# Fitting a nanobody to a helical face of a HEPN domain

The starting design was a nanobody set against a largely helical surface of the Swt1-like HEPN domain-containing protein from Enterococcus. All structures and binding effects described here were computed, not measured.

Target sequence: MMKYWEDNDMRYNEISYRMIRDLELYIKGDCKKKLKAQFGDDWFKKGLPKKVYSEANTLAIEKNYEKMAGEEVEPWDCLNFIHYREIVLNNWQNVFEKDYTLPEDKKRSGKKADKTKWMEKLSRIRNENFHVYSVTEDEFKFLEKIQMWLLPNNSYK

Starting nanobody: QVQLVESGGGLVQAGGSLRLSCAASGRNFDLFPMGWFRQAPGKERDIVAAIGMILDTTYYADSVKGRFTISRDNAKNTVYLQMNSLKPEDTAVYYCNAGGLFLYLPGGYQSWGQGTQVTVSS

Modelled complex:
């Protein structure tokens, strides 16, 4: 495996960080929107599996311990890629299958776990690059593929 | 940032072809995803095609798939849109864009050209 691009170009490391952030923020917003459309005001409780619901609230309590009123974060804002995949799996057939199945996977039969592996890969890339924000060429190709799939229809207004 | 100038528009009969060019200047052209957008009178600006930064991964709106081809030449800092089998509904001002696929960049890190008119007659 190549350690980095041709000559370890730091610009590509910075770009990959921006791609990962944009994808996480898009998925966060899209998951919330779709859950609200399905479950209304009860979206947070009905849409989240118990483990994710509990963890979100625990993280919010911990973050809010030293915050003043008006500075507090919501439990939803404490989640990341690993949680979003669990939420998507929990609501696969009723909410997410149409928009969260890769184009090349739409013709294939397969379980939701197989069809959401792209989310697992995003989470792994984010976690592996937590301290350095660097990616391999194959990882960058993957990030660009997901970006070009999910973002063009939701950008530019 | 990146400055963009479109060219190649014009009047063409239905079924014809045009090739649009977008000449880019400025630093780091190769670090921006590039796109073509169009705006017909009285309508919102819509994405037509996009191409990735380093890889030639492409996106096409459903209305142009199979007819339009986006490409980039980083040596010439230029993006192209080959438009074949043109239809009257393709009539619009076509704009080149750099960086707009980065949805959450504050400060407007995207750049737009001034546009080039494409008119497809029946």
């Amino acid at each position: 495996m190549m350690k980095y691009w041709e000559d370890n170009d730091m610009r590509y490391n910075e770009i990959s960080y921006r791609m990962i952030r944009d994808l996480e923020l898009y998925i966060k917003g899209d998951c919330k929107k779709k859950l609200k459309a399905q479950f209304g005001d009860d979206w947070f409780k009905k849409g989240l599996p118990k483990k994710v619901y509990s963890e979100a609230n625990t993280l919010a309590i911990e973050k809010n311990y030293e915050k003043m009123a008006g500075e507090e974060v919501e439990p939803w804002d404490c989640l990341n890629f690993i949680h979003y995949r669990e939420i998507v799996l929990n609501n696969w057939q009723n909410v997410f299958e149409k928009d969260y199945t890769l184009p090349e996977d739409k013709k294939r039969s397969g379980k939701k776990a197989d069809k959401t592996k792209w989310m697992e890969k995003l989470s792994r890339i984010r976690n592996e690059n937590f301290h350095v924000y660097s990616v391999t060429e194959d990882e960058f190709k993957f990030l660009e593929k997901i970006q070009m799939w999910l973002l063009p229809n939701n950008s530019y207004k | 940032q990146v400055q963009l100038v479109e060219s190649g528009g014009g009047l063409v009969q239905a079924g014809g072809s045009l090739r649009l060019s977008c000449a880019a200047s400025g630093r780091n052209f190769d670090l921006f995803p590039m796109g073509w957008f169009r705006q017909a009178p009285g309508k919102e600006r819509d994405i037509v095609a996009a191409i990735g930064m380093i890889l030639d991964t492409t996106y096409y709106a459903d209305s142009v798939k199979g007819r339009f081809t986006i490409s980039r030449d980083n040596a010439k800092n230029t993006v192209y849109l080959q438009m074949n089998s043109l239809k009257p509904e393709d009539t619009a001002v076509y704009y080149c864009n750099a960086g707009g696929l980065f949805l959450y960049l504050p400060g407007g890190y995207q750049s737009w050209g001034q546009g080039t008119q494409v008119t497809v007659s029946s």

Numbering runs sequentially along each chain, not by an antibody scheme. In CDR1, D30 formed a salt bridge with target R11. CDR2 lay across target F140, E144 and M148, while CDR3 reached target R18, D22, L25 and Y26. Framework residues F37 and W112 rested on target Y156.

## N97I

At the base of CDR3, N97 only grazed target Y156. Replacing it with isoleucine was predicted to boost binding, and this variant became the current lead. I97 made no lasting contact, but the nanobody shifted, bringing F32 onto target I15, and I47 and Y59 onto target L151. The benefit was probably indirect.

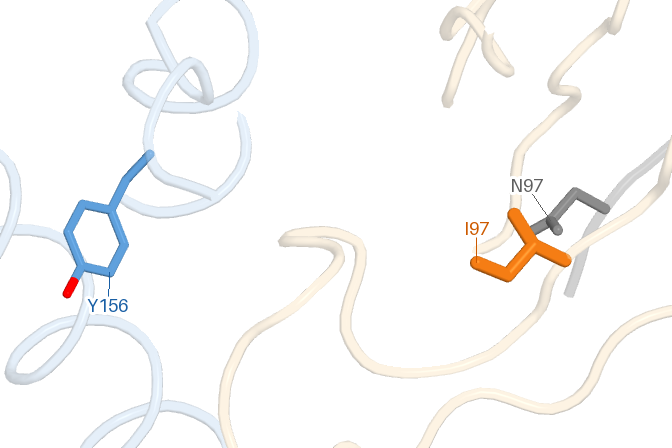
N97I beside target Y156, with the old side chain gray, the new one orange and the target blue. Here and below, any dashes link polar atoms that lie close in one sampled model; only those that persist from model to model count as bonds in the text.

## F32Y, D56Y, Y59R and L101P

F32 had touched target I15, D56 had brushed target E144, and Y59 and L101 had shared target L151. With all four mutated, predicted affinity fell. Y56, R59 and P101 made hydrogen bonds, but Y32 lacked a steady partner and CDR3 lost contacts elsewhere as the pose moved. The added polar bonds apparently did not repay those losses.

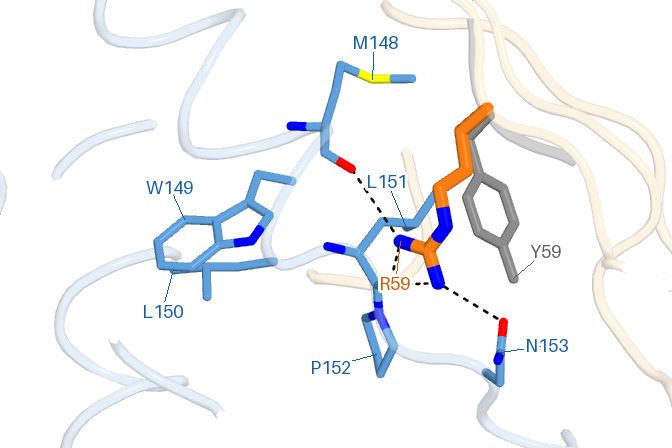
Y59R with target residues M148 through N153.

## N28P, L31T, I54F and Y109F

N28 and L31 had leaned on target R11, I54 on target F140 and K141, and Y109 on target R18 and D22. The variant was a far poorer predicted binder and could not be placed reliably. With all three loops altered, no single mutation could be blamed.

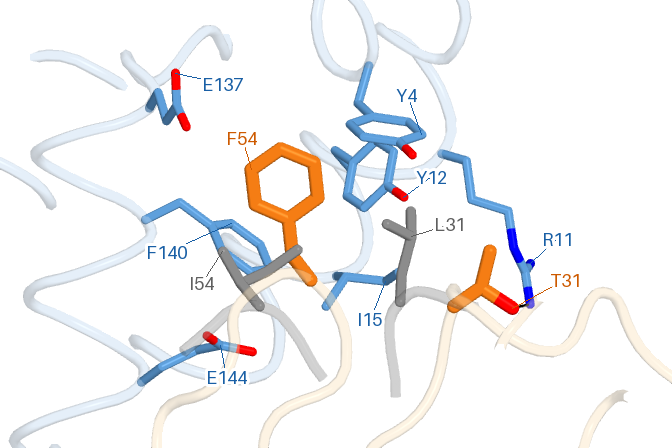
I54F and L31T near target R11, Y12, I15, F140 and E144.

## L55G

In CDR2, L55 had lain along target K141, E144 and K145, its backbone hydrogen-bonded to E144. Removing its side chain was predicted to weaken binding sharply, and no dependable pose emerged. In this lead, leucine probably steadied the loop against the nonpolar stems of those charged residues, whereas glycine added flexibility.

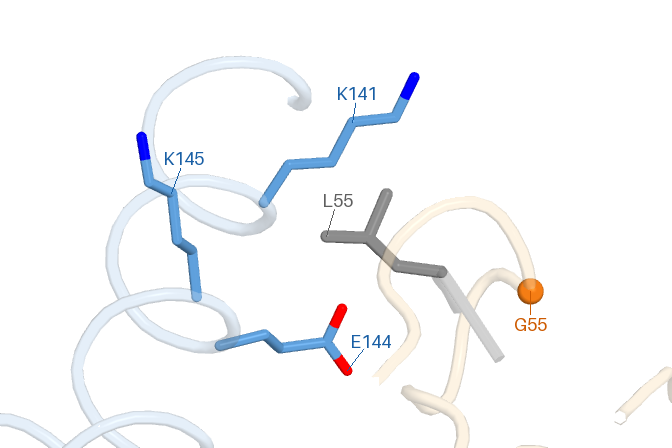
L55G opposite target K141, E144 and K145.

## G52S, L55Q, L105F and Y109F

Here L55 became glutamine, and G52, which had skimmed target E144 and M148, became serine. Phenylalanines replaced L105 and Y109, both neighbours of target D22. Predicted affinity fell steeply, leaving the binding mode unresolved. Loss of the CDR2 leucine may again have contributed.

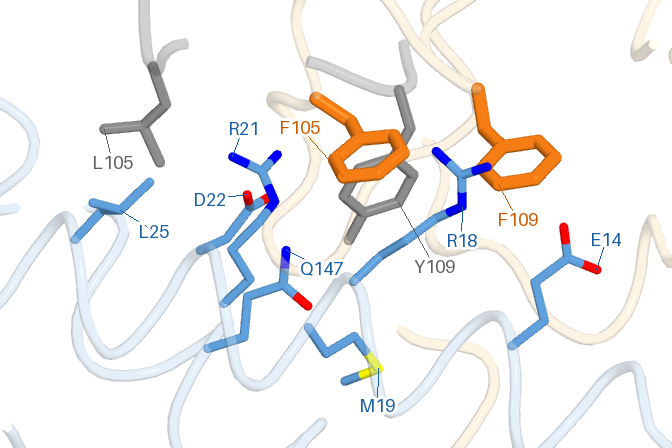
L105F and Y109F, laid onto the earlier design's pose, near target R18, D22 and L25.

## T57Q, Y59W and F102L

T57 had contacted target M148, and Y59 target L151 and P152. In CDR3, F102 had occupied a pocket formed by target L23, Y26, Q147, L150, L151 and N154. Together, the mutations were predicted to diminish binding. Q57 and W59 made only glancing contact, and L102 retained just target Q147 and L151, suggesting looser packing in both loops.

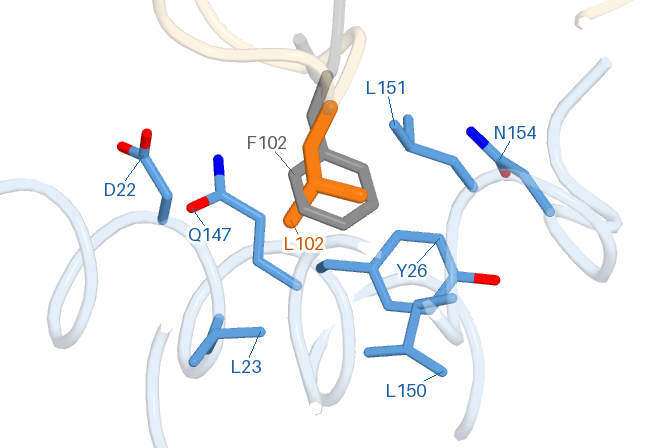
F102L among target L23, Y26, Q147, L150 and L151.

## D30N, G52L, L55G and F102L

This variant neutralized D30, the salt-bridge partner of target R11, and enlarged G52 near target M148. It also stripped L55 from target K141 and K145 and shrank the pocket residue F102. It was a much poorer predicted binder, with no trustworthy placement. L55G, already damaging alone in this lead, could have sufficed.

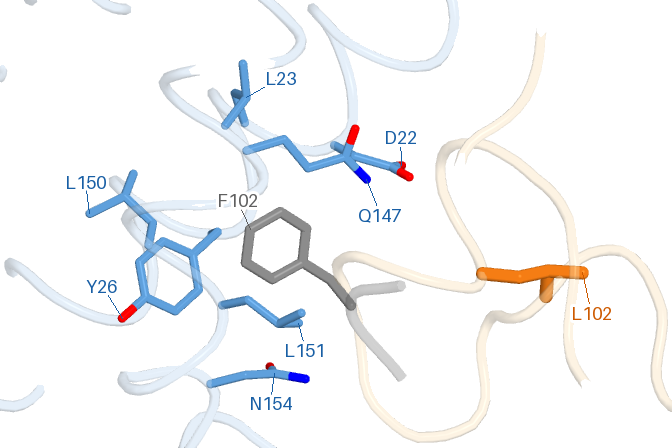
F102L, superimposed on the earlier design's pose, with target L23, Y26, Q147 and L151.

## L55I, P106A and G107V

The backbones of P106 and G107 in CDR3 had hydrogen-bonded to target R21, and that of L55 to target E144. Mutating the three was predicted to weaken binding greatly, and the model gave no reliable contacts. Isoleucine and valine branch close to the backbone, which may have strained the loops.

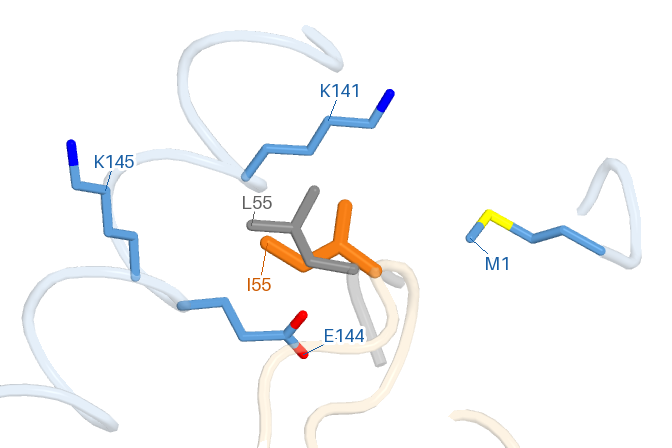
L55I alongside target K141, E144 and K145.

## L101W

L101 in CDR3 had rested on target L151. With tryptophan there, predicted affinity fell. W101 kept the same partner, but Y59 lost it, L31 left target Y12, and Y104 left target K157. The larger ring seemed to disturb the wider fit while reaching nothing new.

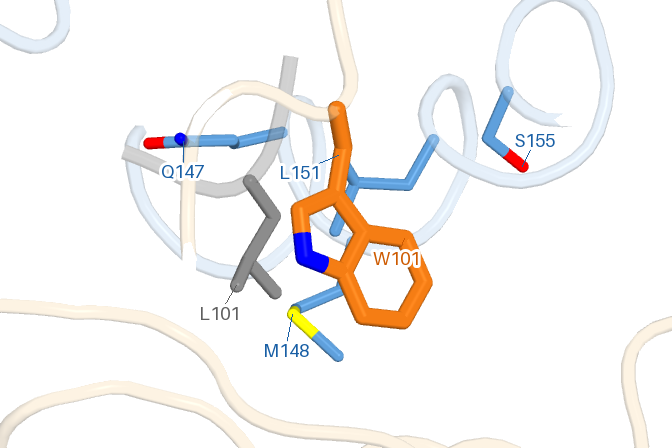
L101W near target Q147, M148, L151 and S155.

## I51Y, M53D and G107E

I51 had scarcely reached target M148, while the backbones of M53 and G107 had bonded to target E144 and R21, respectively. The combination was predicted to diminish binding severely and yielded no credible pose. Repulsion between D53 and target E144 was one possible cause, and crowding by Y51 another.

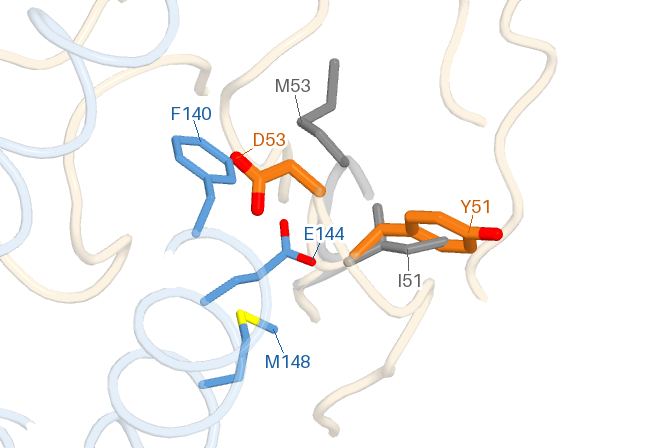
M53D and I51Y, laid onto the earlier design's pose, with target F140, E144 and M148.

## L31W, M53Y and G107E

L31 had nestled against target R11, Y12 and I15, while M53 and G107 had supplied the backbone bonds just described. Predicted affinity rose, and all three mutations passed into the current lead.

In a shifted pose, W31 lay on target R11 and E14, Y53 grazed target R11, and E107 had no stable partner. Framework E44 met target S155, and framework R45 formed a backbone hydrogen bond with target Y156. This reseating may explain the gain, though no mutation could be credited alone.

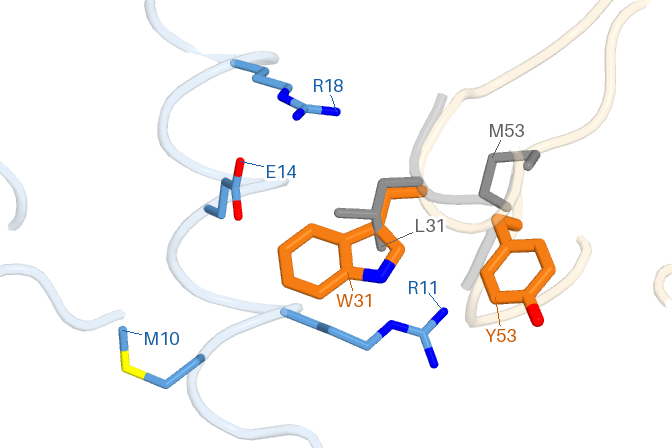
L31W and M53Y near target R11, E14 and R18, with the old binder laid onto the new pose.

## W31D, F32Y, I54V and Q110V

W31 had covered target R11 and E14, F32 had brushed target R18, and I54 had touched target R11, Y12 and I15. Q110 had hydrogen-bonded to target Y156. The variant was a far poorer predicted binder. D31 gained a salt bridge to target R11, but V110 lost the hydrogen bond, V54 moved to target Y12 and F140, and P106 left target L25. The new ion pair apparently could not compensate.

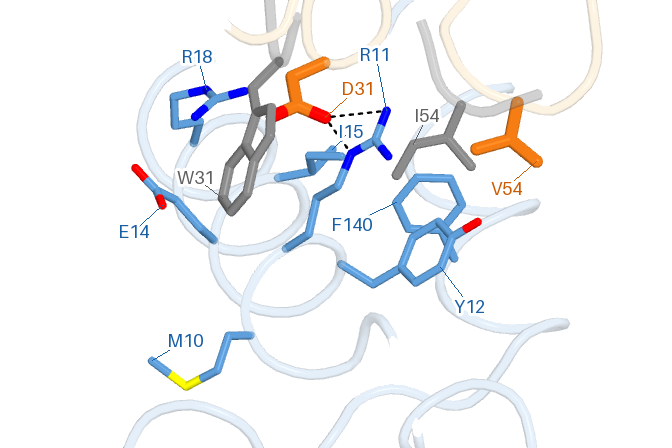
W31D and I54V with target R11, Y12, I15, R18 and F140.

## Y104F

In CDR3, Y104 had lain against target Y26, G29 and D30. Deleting only its hydroxyl was predicted to weaken binding drastically. F104 moved to target K157, and the framework contacts with target S155 and Y156 disappeared. The hydroxyl may have suited the polar edge of its site, although no hydrogen bond was identified to explain this.

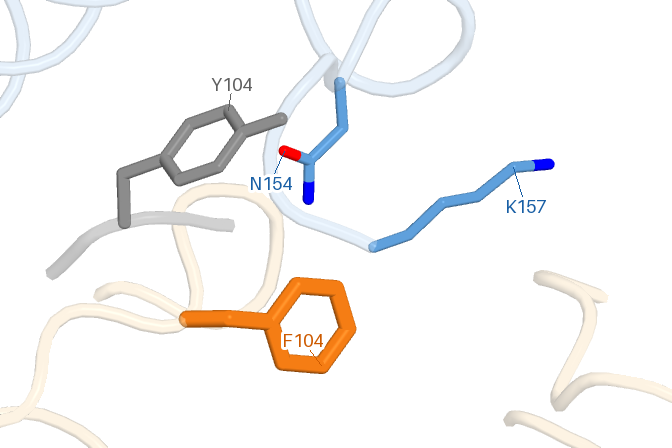
Y104F near target N154 and K157, with the old binder laid onto the new pose.

## L55G, L101I, F102L and L103R

In the current lead, L55 touched only target F140. L101 sat on target L151, F102 filled its pocket, and L103 ran along target N154 to Y156. The four mutations were predicted to strengthen binding and were carried forward.

I101 added target Q147, and L102 fitted among target D22, L23, Y26, Q147, L150 and L151. R103 lay on target Y26 and N154, despite the like charge of target K33 nearby. G55 made no steady contact, but A50, Y53 and I54 gained target M148, F140 and K141, respectively. Those neighbours probably supplied the support that L55 once gave, which would explain why glycine was now tolerated.

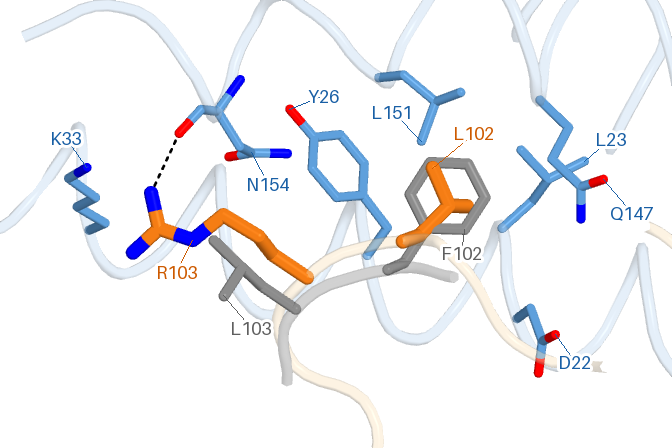
F102L and L103R among target D22, L23, Y26, K33, L151 and N154.

## I54L, R103Q, Y104V and L105F

I54 had contacted target F140 and K141, R103 and Y104 had shared target Y26, and L105 had covered target D22 and L25. With these replaced, predicted affinity fell sharply. L54 kept its partners, but Q103 moved to target Y156, V104 moved to target D22, and F105 disengaged. The damage therefore probably arose in CDR3.

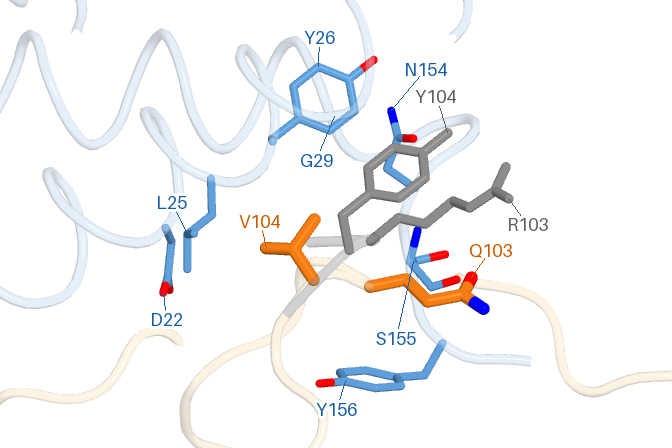
R103Q and Y104V near target D22, Y26, G29 and Y156.

## The resulting design

The best design carried L31W, M53Y, L55G, N97I, L101I, F102L, L103R and G107E. It was a far better predicted binder than the start, with a confidently modelled interface.

Final nanobody: QVQLVESGGGLVQAGGSLRLSCAASGRNFDWFPMGWFRQAPGKERDIVAAIGYIGDTTYYADSVKGRFTISRDNAKNTVYLQMNSLKPEDTAVYYCIAGGILRYLPEGYQSWGQGTQVTVSS

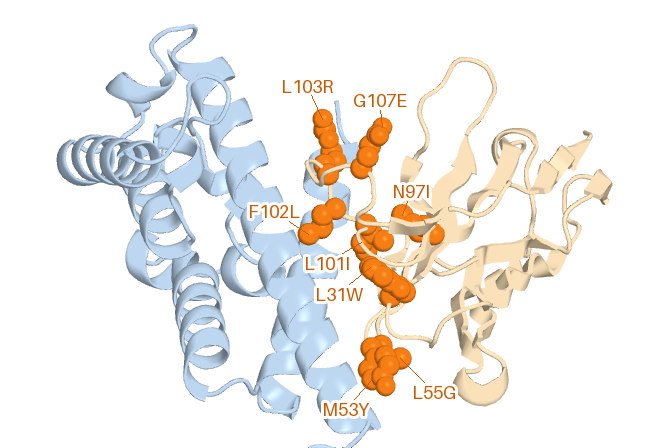
The final complex, with the target pale blue, the binder pale orange and side chains that differ from the start as orange spheres.

## What the target wants from a binder

The predictions favored aliphatic CDR3 side chains against the helices bearing target Y26 and L151: I101 at the rim, L102 in the pocket and L105 over target D22 and L25. Phenylalanine also fitted at 102, whereas position 104 strongly preferred tyrosine to phenylalanine.

In CDR2, the favored design set aromatic Y53 and aliphatic I54 on target F140, paired acidic D56 with target K141, and covered target M148 with A50, T57 and Y59. CDR1 contributed through D30, beside target R11 and R18.

The predictions argued against tryptophan at binder position 101, removing the hydroxyl at 104, and trading established packing for new polar bonds. They also discouraged replacing binder L55 while it lay along target K141 to K145; glycine was accepted there only in a different pose, with other mutations present.